Interviewer: Start with the surface. The target is the PGM1 C-terminal domain-containing protein from Actinomycetes, and the binder is a nanobody. What does the binder cover?

Designer: Mostly one face of a helix, the strand beside it, and the end of the chain. The helix offers acidic and polar side chains around one aromatic ring, and the strand offers its backbone and an arginine.

Interviewer: Here are the sequences, each numbered sequentially from its first residue.

Target: MTVDGERFDVAERPDEPGTYDFTWVTGPNPGYGFTTRVHGADSLSTQQLEDSAREFLGQVDPGTGHIE

Starting nanobody: DVQLVESGGGLVQPGGSLRLSCAASGDITRLYRIGWYRQAPGKQRELVATITNSGMEIYADSVKGRFTISRDNAKNTVYLQMNSLRPEDTAVYYCNAVKDKGTSAGGGYWGQGTLVTVSS

In silico complex, binder last:
Amino acid sequence: MTVDGERFDVAERPDEPGTYDFTWVTGPNPGYGFTTRVHGADSLSTQQLEDSAREFLGQVDPGTGHIE
Amino acid sequence: DVQLVESGGGLVQPGGSLRLSCAASGDITRLYRIGWYRQAPGKQRELVATITNSGMEIYADSVKGRFTISRDNAKNTVYLQMNSLRPEDTAVYYCNAVKDKGTSAGGGYWGQGTLVTVSS
Repeated sequence: MTVDGERFDVAERPDEPGTYDFTWVTGPNPGYGFTTRVHGADSLSTQQLEDSAREFLGQVDPGTGHIE
Repeated sequence: DVQLVESGGGLVQPGGSLRLSCAASGDITRLYRIGWYRQAPGKQRELVATITNSGMEIYADSVKGRFTISRDNAKNTVYLQMNSLRPEDTAVYYCNAVKDKGTSAGGGYWGQGTLVTVSS
């Protein structure tokens, strides 16, 4: 999945429906990423997944991966 | 005009649990994102977990499966439940809030921090 020019590999946890692990493929640190969920949801829409990646990217510098 | 006050930090053994609280001075339903960041000695501040006004939770890889963020709008408070704590979780934990979508953490409001020490 590509969001704002960054690539993420997205996987839903098999044992936790509605929880998604994102690996930031284009990020500066191999294997680094984040996890997202919405309380009470058993799945996330494509838009919700894109929104979570945008939230993550808005909190880090895409060149360094650090909080601005 | 928003003030954030963290509490709940302390000394805990590895494998233990702590619950951090971030009390806001205003109506947290008017804030877009509230979350927790941490800074260990000699390191840069890093994301821990955030929650948006739509209930979207984001967790850094280093804490996934162990930490849970939640929000209580009636109490104007956001919580961080920390389980299975490790010495690597030792840091000052800061609460951060932003009013508007698209605002970086640096453009938001910060608390003073609460120290969490995980040591045997």

Designer: On the target, the helix presents Asp51, Ser52, Glu55, Phe56 and Gln59, the strand runs from Gly33 to Arg37, and Ile67 and Glu68 lie in the tail. In the binder, Tyr32 and Arg33 of CDR1 meet Glu55, while CDR2 lies along helix and strand. Every structure and outcome here is a computed prediction; no assay has tested any of it.

Interviewer: True or false: Thr50Leu/Ile58Thr makes the nanobody a weaker binder of the target?

Designer: True, much weaker by prediction. Both positions are in CDR2. In the starting design Thr50 only grazes target Gln59, while Ile58 packs against Phe34, Ser52 and Glu55. The variant has no reliable modelled pose, so its new contacts can't be read. Threonine is smaller and more polar than isoleucine, which probably hurts at 58, but the edits came together.

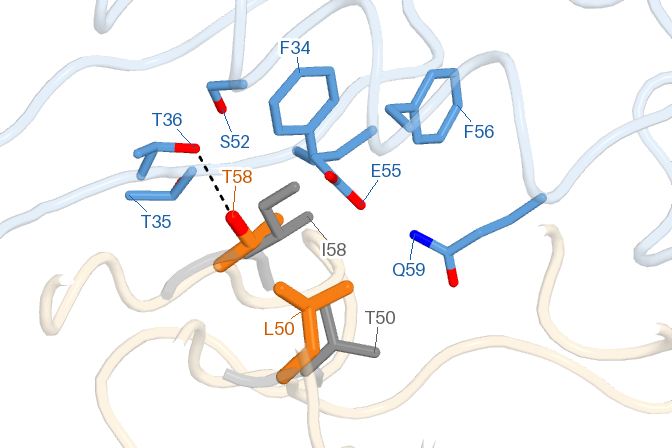
Thr50Leu/Ile58Thr near target Phe34, Ser52, Glu55, Phe56 and Gln59, with the old side chains gray, the new ones orange and the target blue. Throughout, dashed lines are the polar contacts of just the one model drawn; only those that persist from model to model count as bonds in the text.

Interviewer: Does Ile58Leu/Ser104Gly compromise binding relative to the working design, still the starting one?

Designer: No, it is predicted to match it, so nothing is carried forward. Leu58 keeps its packing on Phe34 and Glu55 and trades Ser52 for Phe56. In CDR3, Ser104 lightly touches Gly58 and Glu68, and Gly104 keeps only Gly58. Leucine is about as large and greasy as isoleucine, which likely explains the tie.

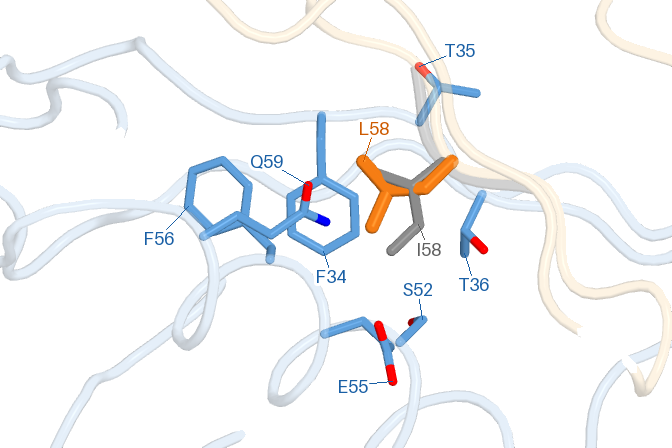
Ile58Leu beside target Phe34, Ser52, Glu55 and Phe56.

Interviewer: Could Ser54Met/Ile58Pro cost the nanobody some of its grip on the target?

Designer: Yes, the predicted grip loosens drastically. Ser54, in CDR2, has only a slight contact with Val38, whereas Ile58 has the packing already described. The model can't settle on a pose for the pair. Proline has a rigid ring and no backbone NH, a plausible problem at 58, though Met54 could share the blame.

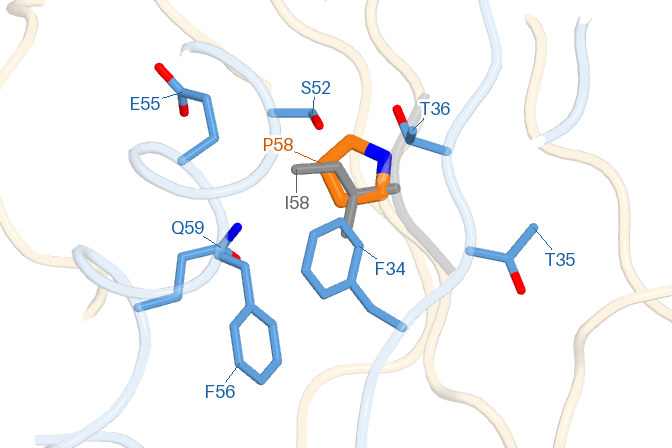
Ile58Pro laid onto the earlier design's pose, near target Phe34, Ser52, Glu55 and Phe56.

Interviewer: Does Arg33Ser/Ile58Leu/Tyr59Asn bring about stronger binding than the working design has?

Designer: No, predicted binding weakens severely. Arg33 makes a salt bridge with Glu55 and packs on Gln59, and Tyr59 pairs backbone to backbone with Thr35. The variant's interface isn't modelled with confidence. Leu58 held level in an earlier pairing, so suspicion shifts to the other two. Serine has no charge to offer Glu55, but Asn59 isn't cleared.

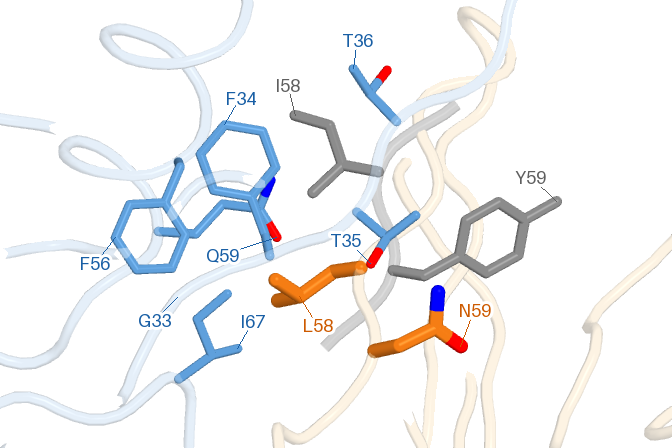
Ile58Leu and Tyr59Asn near target Gly33, Phe34, Thr35 and Phe56.

Interviewer: Claim: the Glu57Trp/Ser104Phe variant is a better binder than the working design. Agree or disagree?

Designer: Disagree; it is predicted to bind far worse. CDR2's Glu57 makes a salt bridge with Arg37, packs on it, and bonds through its own backbone to Thr36 and Arg37. Ser104 has just its light touches. No trustworthy arrangement emerges for the variant. Tryptophan can't replace the negative charge facing Arg37, a likely factor, while Phe104's share is unknown.

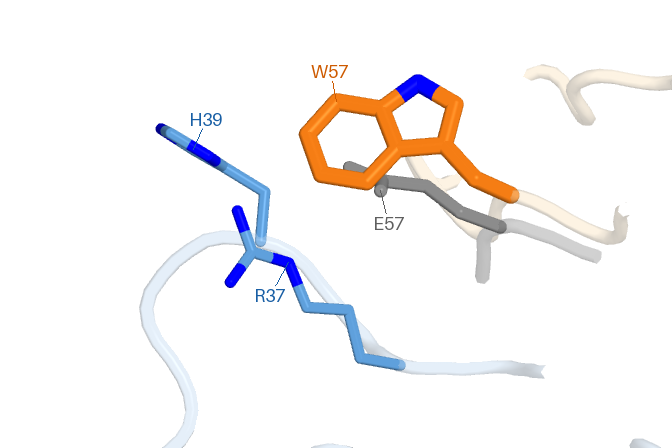
Glu57Trp near target Arg37 and His39.

Interviewer: True or false: Arg33Met/Tyr59Phe makes a weaker binder?

Designer: True, it is predicted to be plainly weaker, though not ruined. Met33 still packs on Gln59 but loses the salt bridge with Glu55. Phe59 keeps the backbone pairing with Thr35. Elsewhere, binder Met56 gains packing on Val38 and Thr52 loses its packing on Glu55. The lost charge pair is the likeliest reason.

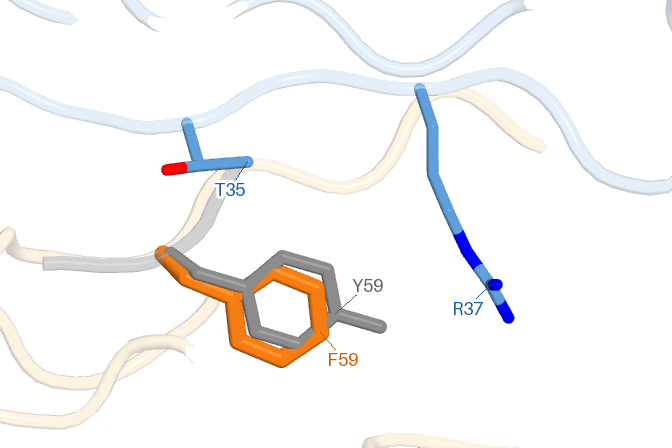
Tyr59Phe near target Thr35 and Arg37.

Interviewer: Does Ser54Thr/Met56Glu compromise binding?

Designer: Yes, badly, according to the prediction. Met56, in CDR2, packs on Asp51, Ser52 and Glu55, while Ser54 grazes Val38. The variant yields no dependable pose. Glu56 would put a negative charge near two acidic target residues, so repulsion is a reasonable inference, with Thr54's part unresolved.

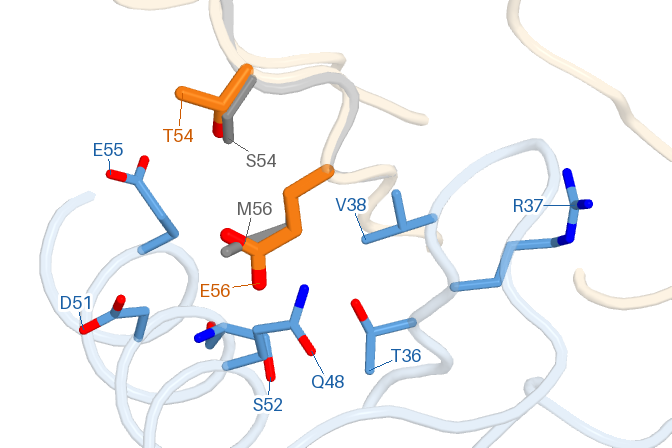
Ser54Thr/Met56Glu laid onto the earlier design's pose, near target Val38, Asp51, Ser52 and Glu55.

Interviewer: Could Tyr32Phe/Thr52Ile/Glu57Lys cost the nanobody its grip?

Designer: Yes, most of it, by prediction. Tyr32 hydrogen-bonds to Glu55 and packs on it, Thr52 packs there too, and Glu57 holds Arg37. With all three changed, the modelled interface is no longer credible. Lys57 would set positive against positive at Arg37, a probable cause, but three edits at once can't be separated.

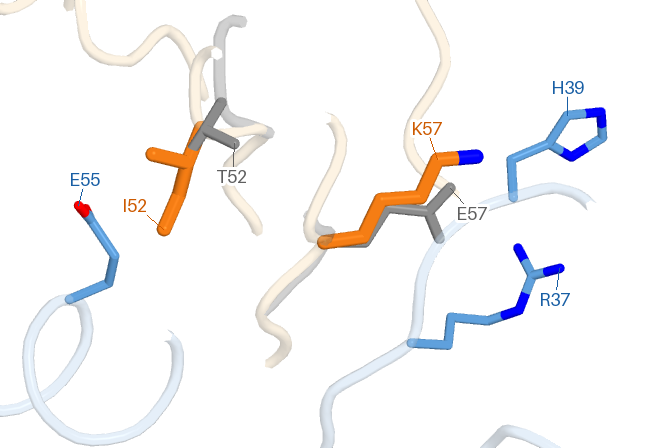
Thr52Ile and Glu57Lys laid onto the earlier design's pose, near target Arg37, His39 and Glu55.

Interviewer: Does Met56Ile/Ala105Pro bring about stronger binding?

Designer: Yes, stronger binding is predicted, and both edits join the working design. Ile56 keeps Asp51 and Ser52 but drops Glu55. In CDR3, Ala105 merely brushes Ile67, whereas Pro105 packs on both Ile67 and Gln59. Binder Ile58 also gains packing on Phe56. The extra nonpolar contact probably helps, though neither edit can be credited alone.

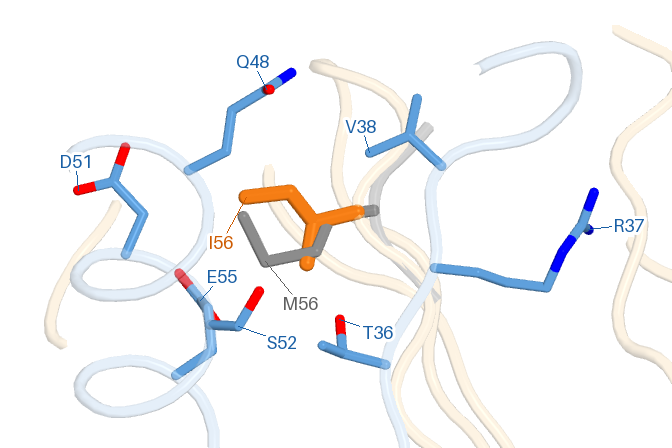
Met56Ile near target Asp51, Ser52 and Glu55.

Interviewer: Claim: Tyr32Phe/Pro105Gly improves on that new working design. Agree or disagree?

Designer: Disagree; it is predicted to be far worse. Phe32 still packs on Glu55 but has no hydroxyl, and the hydrogen bond is gone. Gly105 gives up the packing on Gln59 and Ile67 for a backbone bond with Gly58. Thr50 gains a hydrogen bond and packing with Gln59, but Ile56 loses Asp51 and Gly106 loses its backbone pairing with Glu68. The losses seem to outweigh the gains.

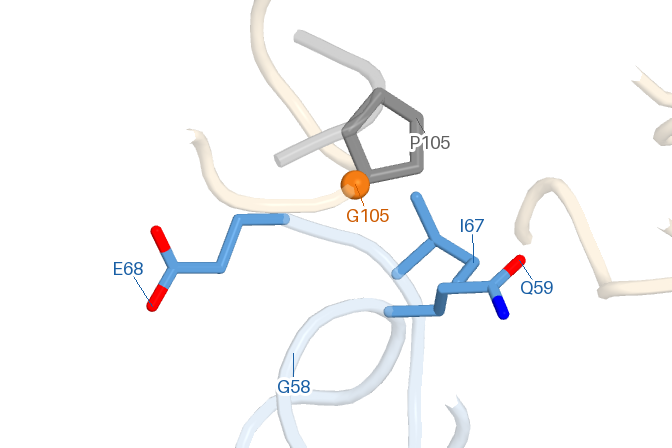
Pro105Gly near target Gly58, Gln59, Ile67 and Glu68.

Interviewer: True or false: Ile58Val/Ser104Pro weakens the binder?

Designer: True, and the predicted drop is large. Ile58 now packs on Phe34, Ser52, Glu55 and Phe56, and Ser104 packs on Glu68. The variant's pose can't be trusted. Valine is a little smaller than isoleucine and may fill the site less well, but Pro104 is an equally open suspect.

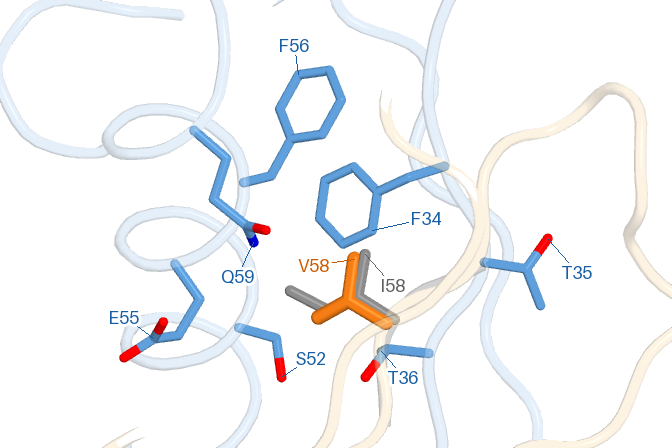
Ile58Val near target Phe34, Ser52, Glu55 and Phe56.

Interviewer: Does Tyr32Asp/Lys101Arg/Ser104Pro compromise binding?

Designer: Yes, heavily, in the prediction. Asp32 and Pro104 keep no lasting contact with the target. In CDR3, Lys101 had only skimmed Asp51 and Glu55; Arg101 forms a salt bridge with Glu55. Meanwhile Tyr37 loses its hydrogen bond to Gln59, and Gly106 its pairing with Glu68. Asp32 sits where Glu55 was the partner, so like charges probably contribute.

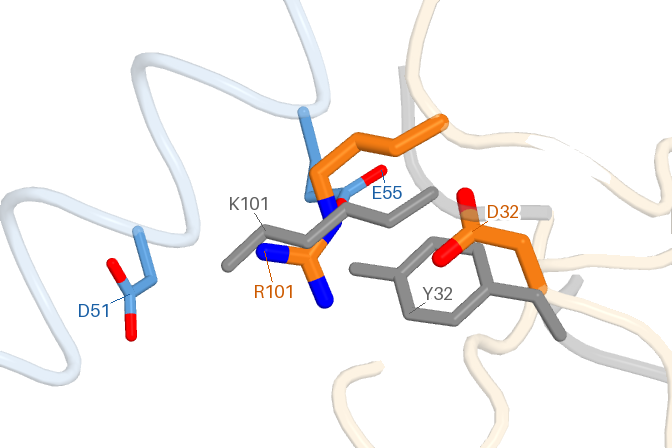
Tyr32Asp and Lys101Arg near target Asp51 and Glu55.

Interviewer: Could Tyr59Leu/Lys101Arg cost the binder some grip?

Designer: No, the predicted grip stays about as before, and the working design is unchanged. Leu59 keeps the backbone pairing with Thr35 but loses Tyr59's packing on Arg37. Arg101 gains a salt bridge, this time with Asp51. Binder Asp61 swaps its side-chain bonds to the backbone of Gly33 and Phe34 for a backbone pairing with Gly33. Gains and losses may simply cancel.

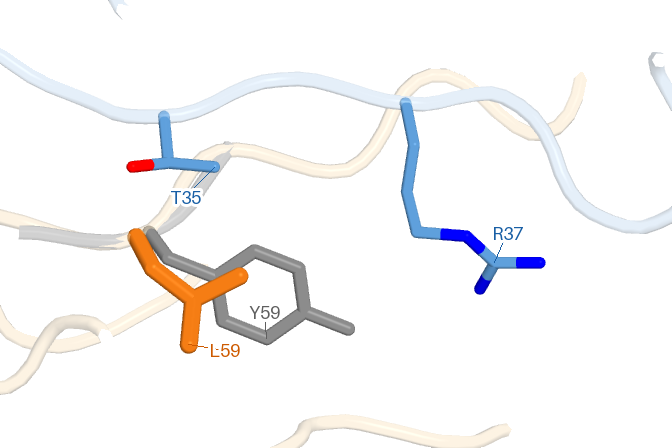
Tyr59Leu near target Thr35 and Arg37.

Interviewer: Does Tyr32His/Thr52Asn bring about stronger binding?

Designer: Yes, the prediction is stronger binding, and both edits are carried forward. His32 keeps the hydrogen bond to Glu55 and the packing on it. Asn52 keeps Thr52's packing and adds a hydrogen bond to Glu55. Arg33 also packs on Glu55 now, and Thr50 bonds to Gln59. More polar partners for one acidic residue is the likely benefit.

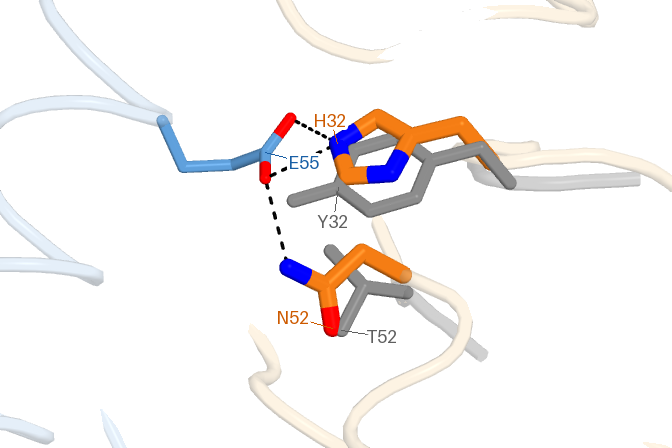
Tyr32His/Thr52Asn around target Glu55.

Interviewer: Claim: Thr50Ile/Tyr59Asp/Gly106Ser beats the working design. Agree or disagree?

Designer: Agree, it is predicted to bind better, and all three edits are kept. Ile50 gives up the hydrogen bond to Gln59 and only skims Gln59 and Glu55. Asp59 keeps the pairing with Thr35 and adds a salt bridge with Arg37, the likeliest gain. Ser106 preserves the backbone pairing with Glu68, and Asp61 adds one with Gly33.

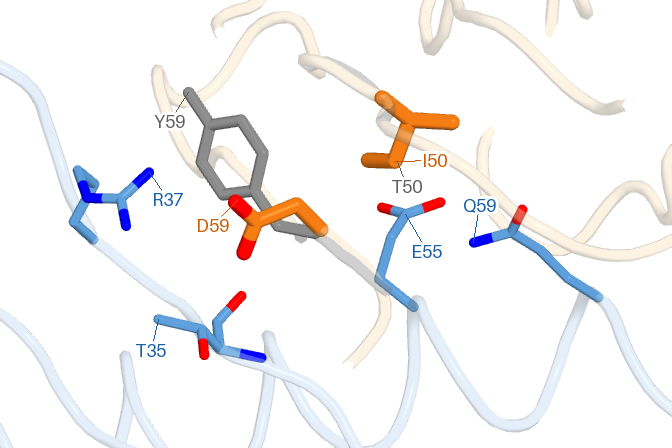
Thr50Ile and Tyr59Asp near target Thr35, Arg37, Glu55 and Gln59.

Interviewer: True or false: Glu57Lys/Thr103Asn makes this a weaker binder?

Designer: True, far weaker by prediction, so the working design stands. Glu57 still holds Arg37 by charge, packing and backbone; Thr103, in CDR3, just touches Gly58. No believable pose survives the change. Reversing the charge opposite Arg37 is the probable culprit, though Asn103 came along.

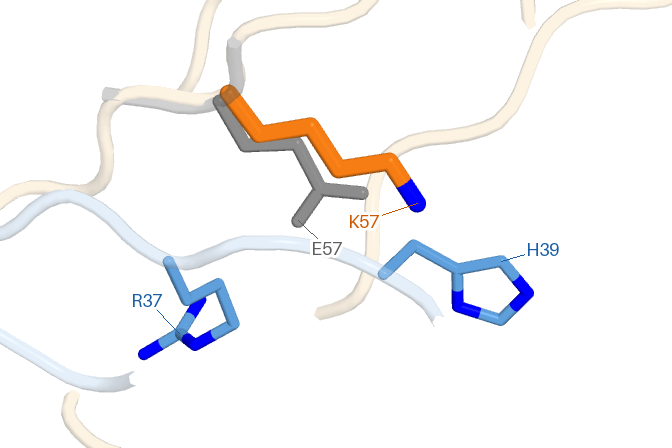
Glu57Lys near target Arg37 and His39.

Interviewer: Which design ends up best?

Designer: The one carrying Tyr32His, Thr50Ile, Thr52Asn, Met56Ile, Tyr59Asp, Ala105Pro and Gly106Ser. It is predicted to be far better than the start, with a confidently modelled interface.

Final nanobody: DVQLVESGGGLVQPGGSLRLSCAASGDITRLHRIGWYRQAPGKQRELVAIINNSGIEIDADSVKGRFTISRDNAKNTVYLQMNSLRPEDTAVYYCNAVKDKGTSPSGGYWGQGTLVTVSS

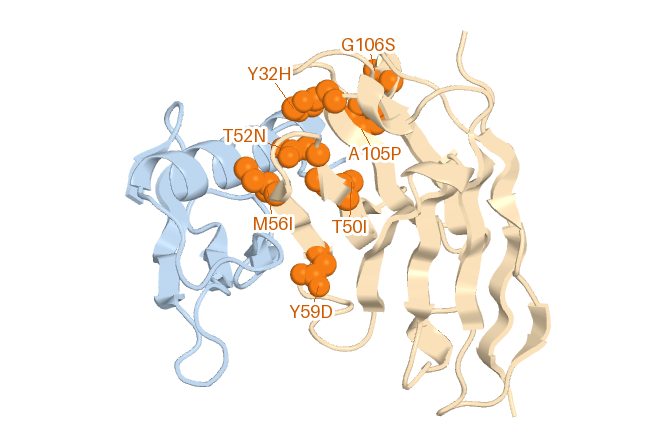
The whole final complex, target pale blue and binder pale orange, with side chains that differ from the start as orange spheres.

Interviewer: So what does this target want from a binder?

Designer: The predictions favor matching its charges first. Glu55 wants hydrogen-bonding or positive partners: histidine or tyrosine at 32, arginine at 33, asparagine at 52. Arg37 wants acid: keep Glu57, since both tryptophan and lysine there coincide with collapse. Aspartate at 59 adds a second acidic partner, though that position also tolerates leucine.

Next comes the greasy patch. Position 58 favors isoleucine or leucine; threonine, proline and valine all appear in failed combinations. Isoleucine suits 56, where glutamate would face Asp51 and Glu55. Proline at 105 packs on Gln59 and Ile67. Keep the backbone pairings with Thr35 and Glu68 too.

Avoid acid at 32 or 56, and be wary of proline at 104, present in two failures. Since every trial changed more than one residue, these remain leanings, and position 54 stays unresolved.